Substitutions in a minibinder against a DUF1254 domain-containing protein

The target was a DUF1254 domain-containing protein from the Terrabacteria group.

Target sequence: MLYIDSLLNLSKGAQVLHVPDMAGRYYSVQFTDPWDGTNFAYVGKRTTGTRTGGYLMSGPGWKRAGAQGITQIASPHNSVLVIGRAFVESDSDLSTAYGLAKQIQVTPLSRWQSGH

Starting sequence of the 68-residue minibinder: SEYDRLLRALSRTLIRLVDAVERGAPSAEFRALFERYFRTQAALIAAARSDEQLDYAEGYIRVRPRPQ

Structure prediction before any mutation:
């Protein structure tokens, strides 16, 4: 099992979680309010599927200004703990799984828009 | 290097935060770990010497085979 972790600060703006095509591989990403441990959203094979996707994470002060054609996740707090897991079938699968997991990236919305 | 030292410190603090969530730790522990995390991240950003280091520090995400 590979673990993908991050702590996000949304006080300076929304951030985009990018997930590559996971090619049917089991993975999950939970979004946790770190102040009370509440898991307020999930991305993954059993929730959003394994196809590539972008997920806009926004804090409580974020105004909903026009959609960008991206799935929005509203956080109850400006601090978000991201806890992800990706399945590894065997030692021989580790290199492929790691390559996919490393493509899971977080980018500030401003840089995401500049690159698109 | 100072950047690499701070990166390891940031990684350790993130692991402690994940562990704290799994244990259901009290809010005072979370507050202390958040303050440490963001302070360490600010120092890491200040130590960055290239756009690549800066981008990595600002969007820090850890991928690992075990929770350590």
């Amino acid at each position: 099992m590979l673990y993908i972790d991050s702590l996000l600060n949304l006080s300076k703006g929304a951030q985009v979680l990018h997930v590559p095509d996971m090619a049917g591989r089991y993975y999950s990403v939970q979004f946790t309010d770190p102040w009370d441990g509440t898991n307020f959203a999930y991305v993954g094979k059993r929730t959003t599927g394994t196809r590539t996707g972008g997920y806009l994470m926004s804090g409580p002060g974020w105004k909903r200004a026009g959609a960008q054609g991206i799935t929005q996740i509203a956080s109850p707090h400006n601090s978000v703990l991201v806890i992800g897991r990706a399945f590894v079938e065997s030692d021989s699968d580790l290199s492929t799984a790691y390559g996919l997991a490393k493509q899971i990236q977080v980018t500030p919305l401003s840089r995401w828009q500049s690159g698109h | 290097s100072e950047y690499d030292r701070l990166l390891r410190a940031l990684s350790r603090t993130l692991i402690r935060l994940v562990d704290a969530v799994e244990r259901g730790a009290p809010s005072a522990e979370f507050r202390a770990l958040f303050e440490r995390y963001f302070r360490t991240q600010a120092a890491l950003i200040a130590a960055a010497r290239s756009d690549e280091q800066l981008d990595y520090a600002e969007g820090y995400i850890r991928v690992r085979p075990r929770p350590q």

All structures and binding outcomes described here were predictions drawn from computed models of the interface, and none was measured.

1. The first mutant changed Val21 to Ile in the binder's first helix, where the valine lay against target Leu81. With this substitution, predicted affinity stayed where it was. The isoleucine met the same leucine, while binder Val18 lost touch with it, so the extra carbon seemed only to redistribute the packing. The starting design remained the incumbent, the best design so far and the parent of the next mutant.

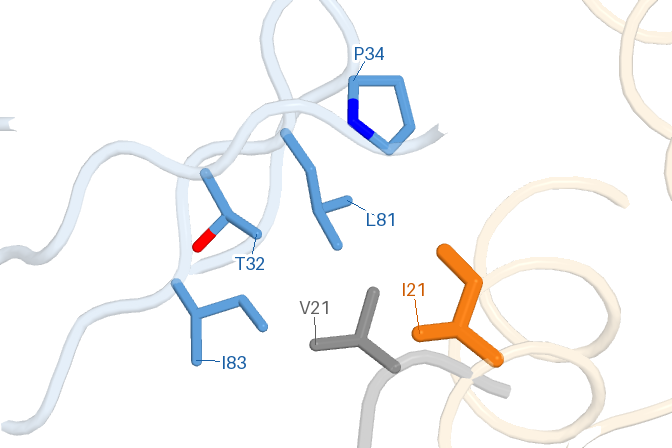
Binder Val21 to Ile, with the old side chain in gray, the new one in orange, and target Thr32, Pro34, Leu81 and Ile83 in blue. Throughout, dashed lines are the polar contacts of just the one model drawn; the text follows the consensus of the predictions, so the two can differ.

2. In the second helix, binder Arg31, which rested on target Trp35, was changed to Trp. Computed affinity following the substitution turned out unchanged, and the arginine was retained. The new ring also leaned on Trp35, apparently offering no advantage over the long arginine side chain.

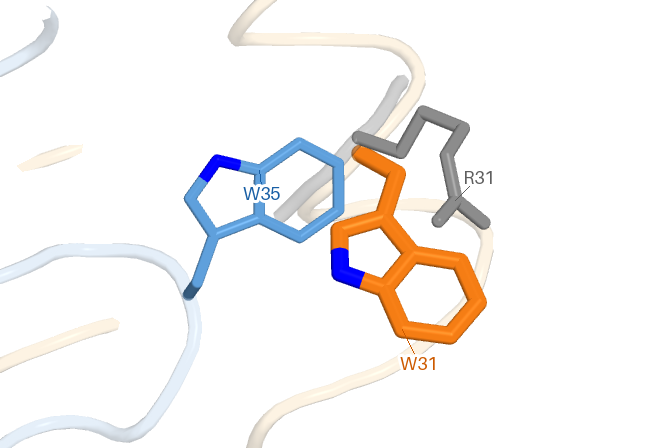
Binder Arg31 to Trp, beside target Trp35.

3. Leu17 to Met altered a residue of the binder's first helix that touched target Leu7. According to the prediction, it probably made no difference to binding, and it was not kept. Methionine preserved the Leu7 contact, suggesting that another nonpolar side chain of similar size could do the same work.

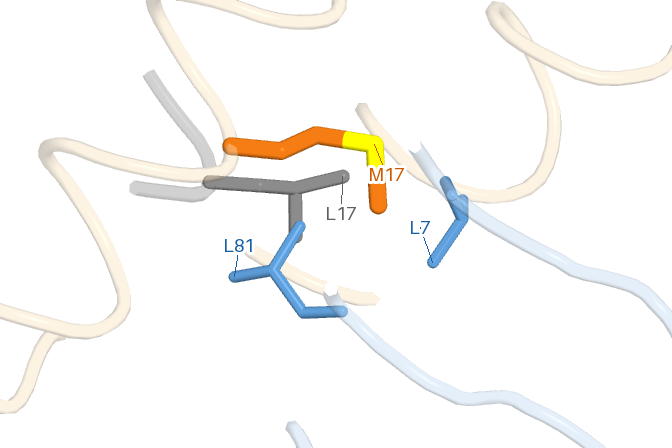
Binder Leu17 to Met, with target Leu7 and Leu81.

4. Binder Ile61, in the loop before the strand, contacted target Ser6, Ile104 and Val106. The binder was modified through Ile61 to Met, and its modelled affinity held steady, leaving the incumbent in place. Methionine reached target Ile4 in place of Ile104, plausibly an even exchange of hydrophobic partners.

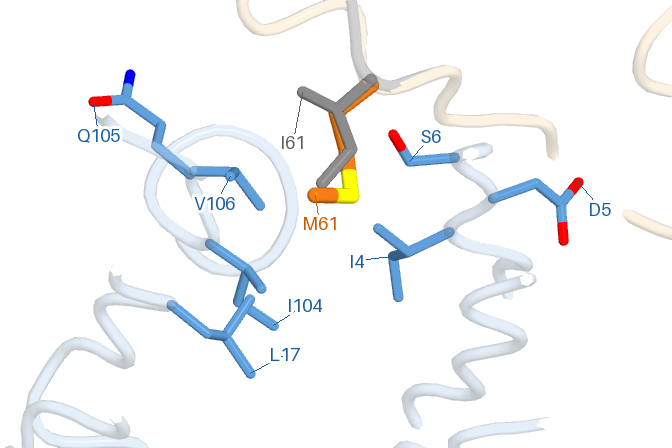
Binder Ile61 to Met, among target residues including Ile4, Ser6, Ile104 and Val106.

5. Val18 to Ile enlarged a side chain of the binder's first helix that sat against target Asp5 and Leu81. The mutant was predicted to perform on par with the incumbent and was set aside. Isoleucine had the same partners, so its added bulk appeared to find no useful new surface.

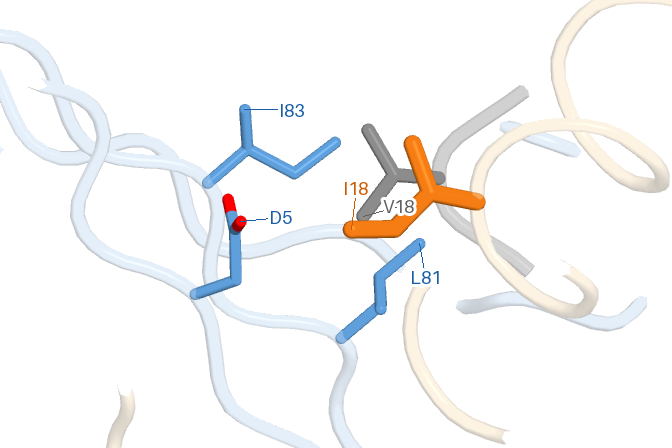
Binder Val18 to Ile, with target Asp5, Leu81 and Ile83.

6. Gly59 to Tyr fell in the loop after the binder's third helix, where the glycine only grazed target Val106. With tyrosine in place, the binder was predicted to outperform the incumbent by a wide margin. The new side chain lay across target Gln15, Val106, Thr107 and Pro108. It probably covered a patch that glycine, having no side chain, left bare, and the gain came despite the loss of a salt bridge from binder Glu58 to target Arg111. This mutant became the incumbent.

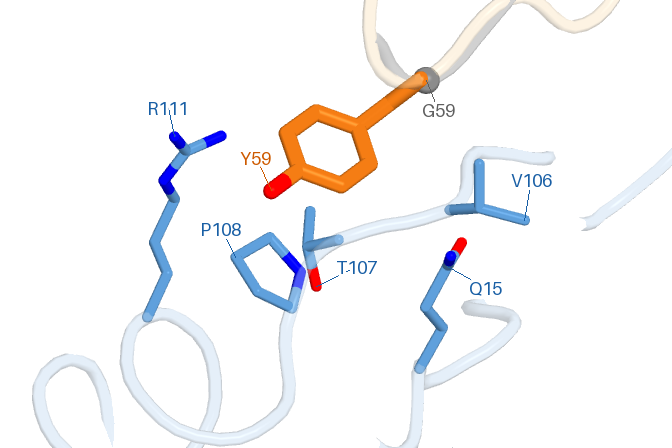
Binder Gly59 to Tyr, with target Gln15, Val106, Thr107, Pro108 and Arg111.

7. Tyr37 to Phe removed the hydroxyl from a ring in the binder's second helix that touched target Leu7. With this substitution, expected affinity remained level, and the tyrosine stayed. Phenylalanine still met Leu7, which implied that the contact depended on the ring and had little need of the hydroxyl.

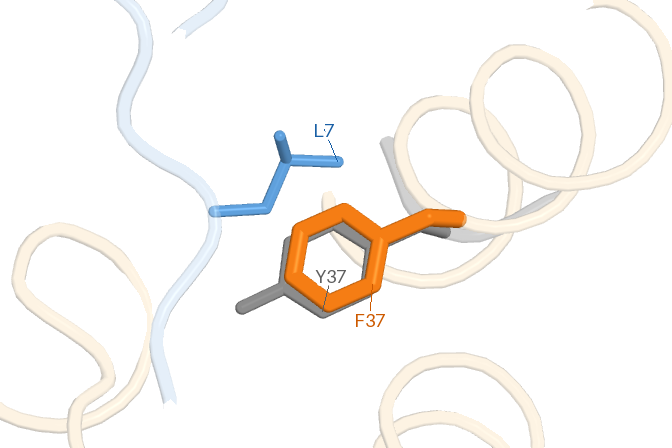
Binder Tyr37 to Phe, beside target Leu7.

8. Binder Tyr60, a loop residue whose backbone formed a hydrogen bond with target Ser6, was changed to His. Predicted affinity afterwards proved much the same, and the incumbent stood. Histidine retained the bond, which, being made by the main chain, was probably indifferent to the exchange of rings.

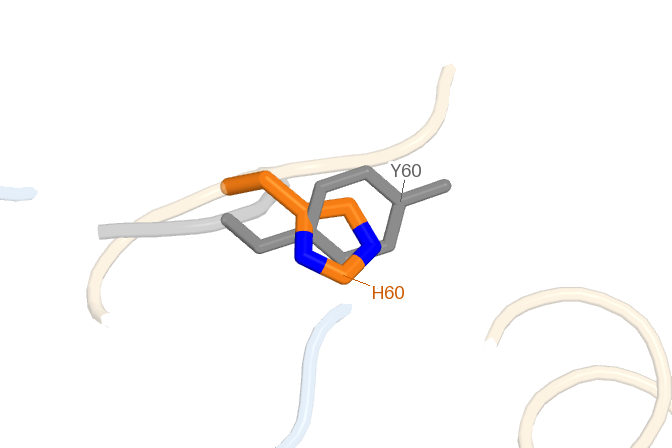
Binder Tyr60 to His, with no target residue near enough to be drawn.

9. Tyr59 to Met replaced the binder's loop residue that covered target Gln15, Val106, Thr107 and Pro108. The model indicated that this probably impaired binding, so tyrosine was kept. Methionine held on to target Thr107 and Pro108 and reached Arg111, but gave up Gln15 and Val106. Taken with the glycine result, this suggested that a broad, rigid ring suited the patch better than a slender side chain or none.

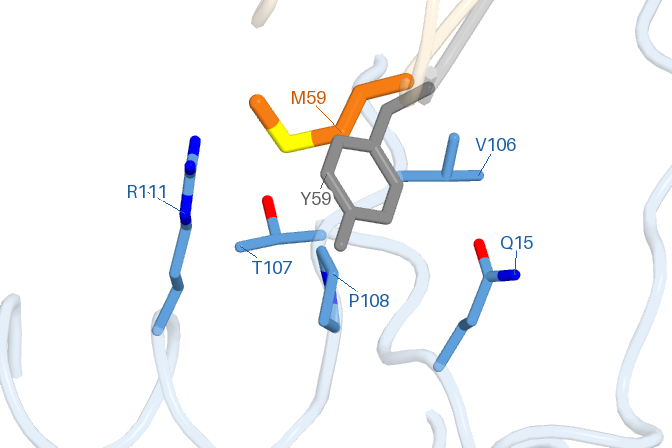
Binder Tyr59 to Met, with target Gln15, Val106, Thr107, Pro108 and Arg111.

10. Binder Phe30, in the second helix, made only glancing contact with target Pro34. The binder was altered through Phe30 to Arg, and its predicted affinity rose. Arginine formed hydrogen bonds to the backbone of target Pro34 and Trp35. Exposed carbonyl oxygens in a loop are natural partners for a guanidinium group, whereas a phenyl ring has no comparable donor, which likely accounted for the gain. The new incumbent carried both Arg30 and Tyr59.

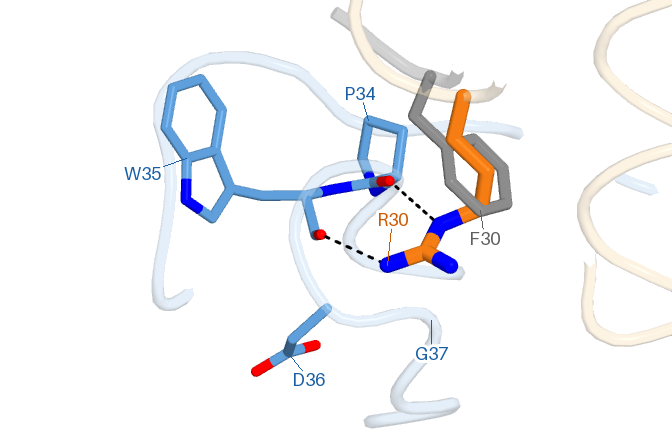
Binder Phe30 to Arg, with target Pro34, Trp35, Asp36 and Gly37.

11. One turn along the same helix, binder Phe34, which pressed against target Pro34 and Trp35, was changed to Val. Against the target, this mutant was computed to perform far better than the incumbent. Valine kept those partners, and the new contacts arose around it. Binder Arg31 gained a hydrogen bond to the backbone of target Trp35 and a salt bridge with target Asp36, while binder Val21 reached target Pro34. The smaller side chain may have let the target loop settle more snugly against the helices. Val34 joined Arg30 and Tyr59 in the incumbent.

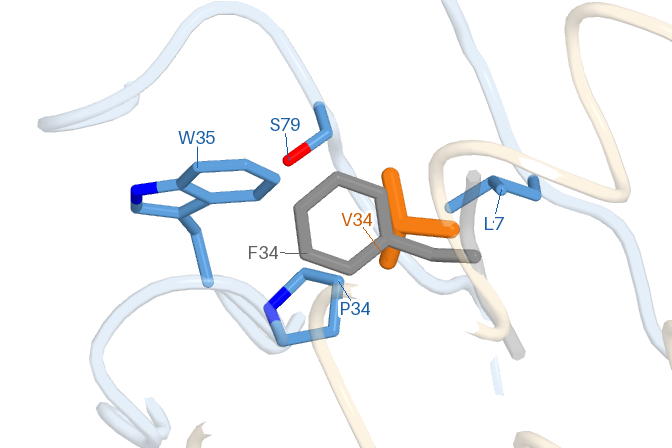
Binder Phe34 to Val, with target Leu7, Pro34, Trp35 and Ser79.

12. Arg30 to Val put a short nonpolar side chain in the second helix, where the binder's arginine bonded to the backbone of target Pro34 and Trp35. With valine in place, the binder was predicted to underperform the incumbent, and the substitution was dropped. Valine merely touched target Pro34, and binder Arg31 also lost its hydrogen bond and salt bridge. Since phenylalanine and valine both fared worse than arginine, the position appeared to call for a long hydrogen-bond donor.

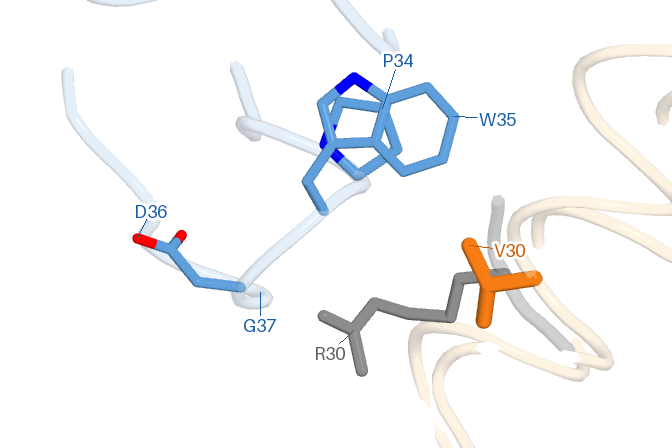
Binder Arg30 to Val, with target Pro34, Trp35, Asp36 and Gly37.

13. Pro67 to Met lay in the binder's C-terminal tail, where the proline rested against target Tyr3. By the computation, it probably had no effect on binding, and proline was retained. Methionine found no lasting partner on the target, a hint that the proline's contact was worth little.

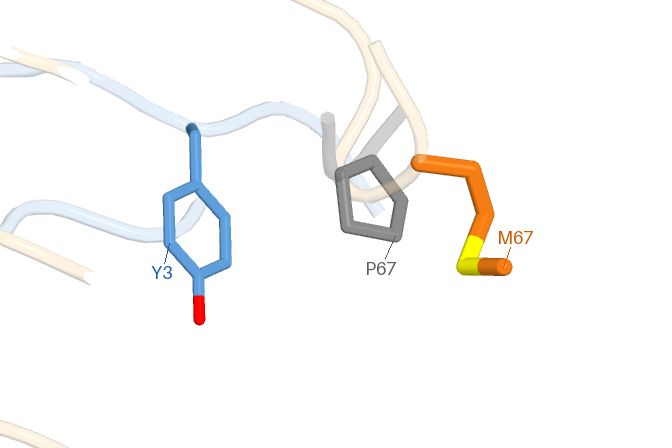
Binder Pro67 to Met, with target Tyr3.

14. Binder Leu17, in the first helix, now touched both Leu7 and Leu81 of the target. When the binder was modified through Leu17 to His, its modelled affinity fell, and the incumbent was kept. Histidine stayed on target Leu81 but traded Leu7 for Pro34. Binder Val18 and Val21 lost packing, and binder Arg30 lost its bond to target Pro34. As methionine had been tolerated here, the likely difficulty was a rigid, polar ring amid nonpolar side chains.

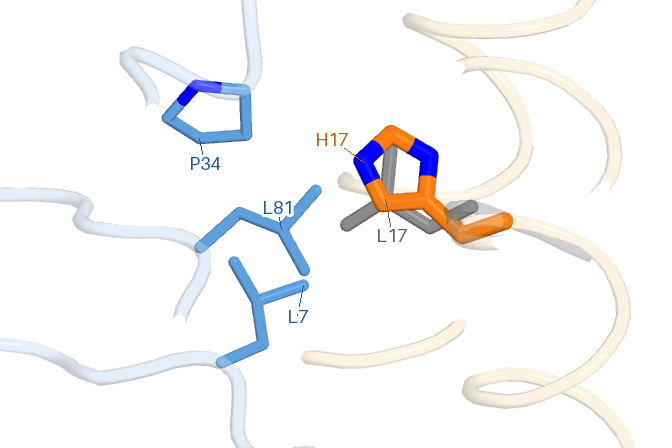
Binder Leu17 to His, with target Leu7, Pro34 and Leu81.

15. Pro67 to Ile placed a branched side chain at the binder's tail position that adjoined target Tyr3. This mutant was expected to perform about as well as the incumbent and was not adopted. Isoleucine made no persistent contact, although binder Arg66 came to lie against Tyr3, perhaps because the tail could rearrange at little cost.

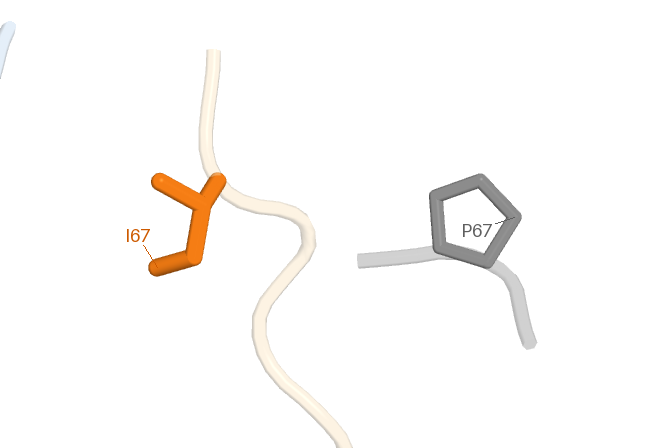
Binder Pro67 to Ile, with the old binder laid onto the new pose and no target residue near enough to be drawn.

16. Pro67 to Tyr put an aromatic ring at the same binder position, again replacing the proline next to target Tyr3. With tyrosine in place, the binder matched the incumbent in the prediction, and proline stayed. The ring did not settle on the target, and binder Arg66 once more met Tyr3. Such different side chains giving similar outcomes suggested that this position was peripheral.

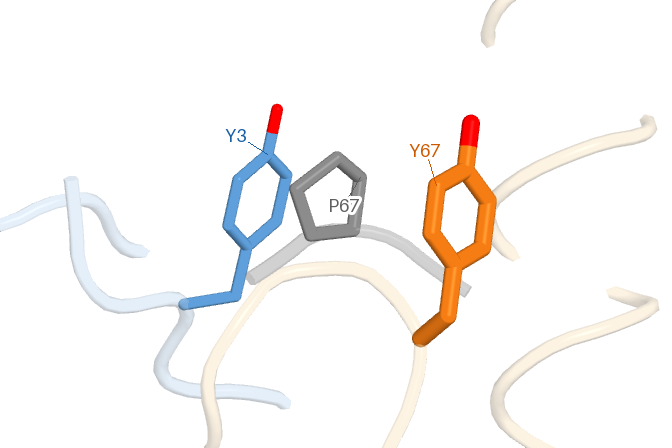
Binder Pro67 to Tyr, with target Tyr3.

17. Phe38 to Leu changed a residue of the binder's second helix that contacted target Leu7, Leu8, Asn9 and Ser79. With this substitution, predicted affinity stayed about where it was, and the incumbent was unchanged. Leucine touched only Asn9, and the contacts did not explain why the smaller footprint carried no evident penalty.

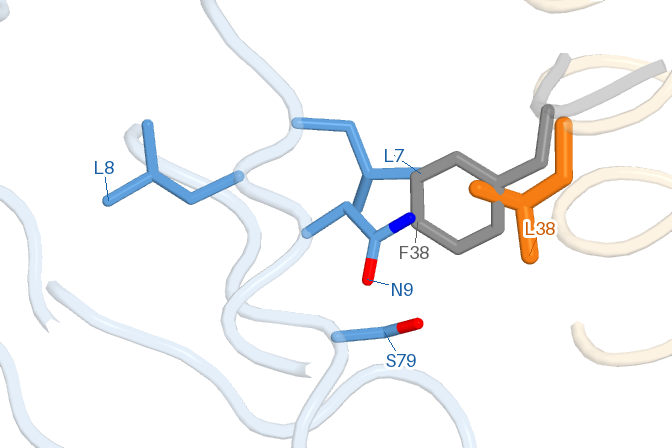
Binder Phe38 to Leu, with target Leu7, Leu8, Asn9 and Ser79.

The best design overall combined Gly59 to Tyr, Phe30 to Arg and Phe34 to Val. It was predicted to bind far better than the starting design, and its interface was modelled with confidence.

Final sequence: SEYDRLLRALSRTLIRLVDAVERGAPSAERRALVERYFRTQAALIAAARSDEQLDYAEYYIRVRPRPQ

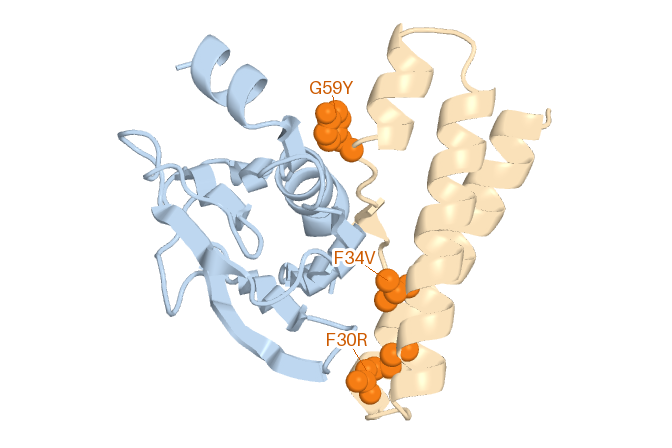
The whole final complex, with the target in pale blue, the binder in pale orange, and side chains that differ from the start as orange spheres.

The predictions favored particular side chains at two regions of this target. Over target Gln15 and Val106 to Pro108, they preferred a broad aromatic residue at binder position 59, where tyrosine surpassed both glycine and methionine. At the target loop from Pro34 to Asp36, they preferred a small hydrophobic residue at binder position 34 and an arginine at position 30 able to bond to the loop's backbone. In that setting binder Arg31 also paired with target Asp36, so its earlier tolerance of tryptophan might no longer hold.

Between these regions, the favored design kept binder Leu17, Val18 and Val21 against the nonpolar surface around target Leu7 and Leu81, where conservative hydrophobic substitutions were neutral. It also paired the backbone of binder Arg62 and Arg64 with target Asp5 and Tyr3, although no mutant tested that strand. Binder positions 37, 38, 60, 61 and 67 accepted the substitutions tried without predicted benefit. On these predictions, the choices to avoid in the binder were glycine or a slender side chain at position 59, a nonpolar residue at 30, a bulky ring at 34 and a polar ring at 17.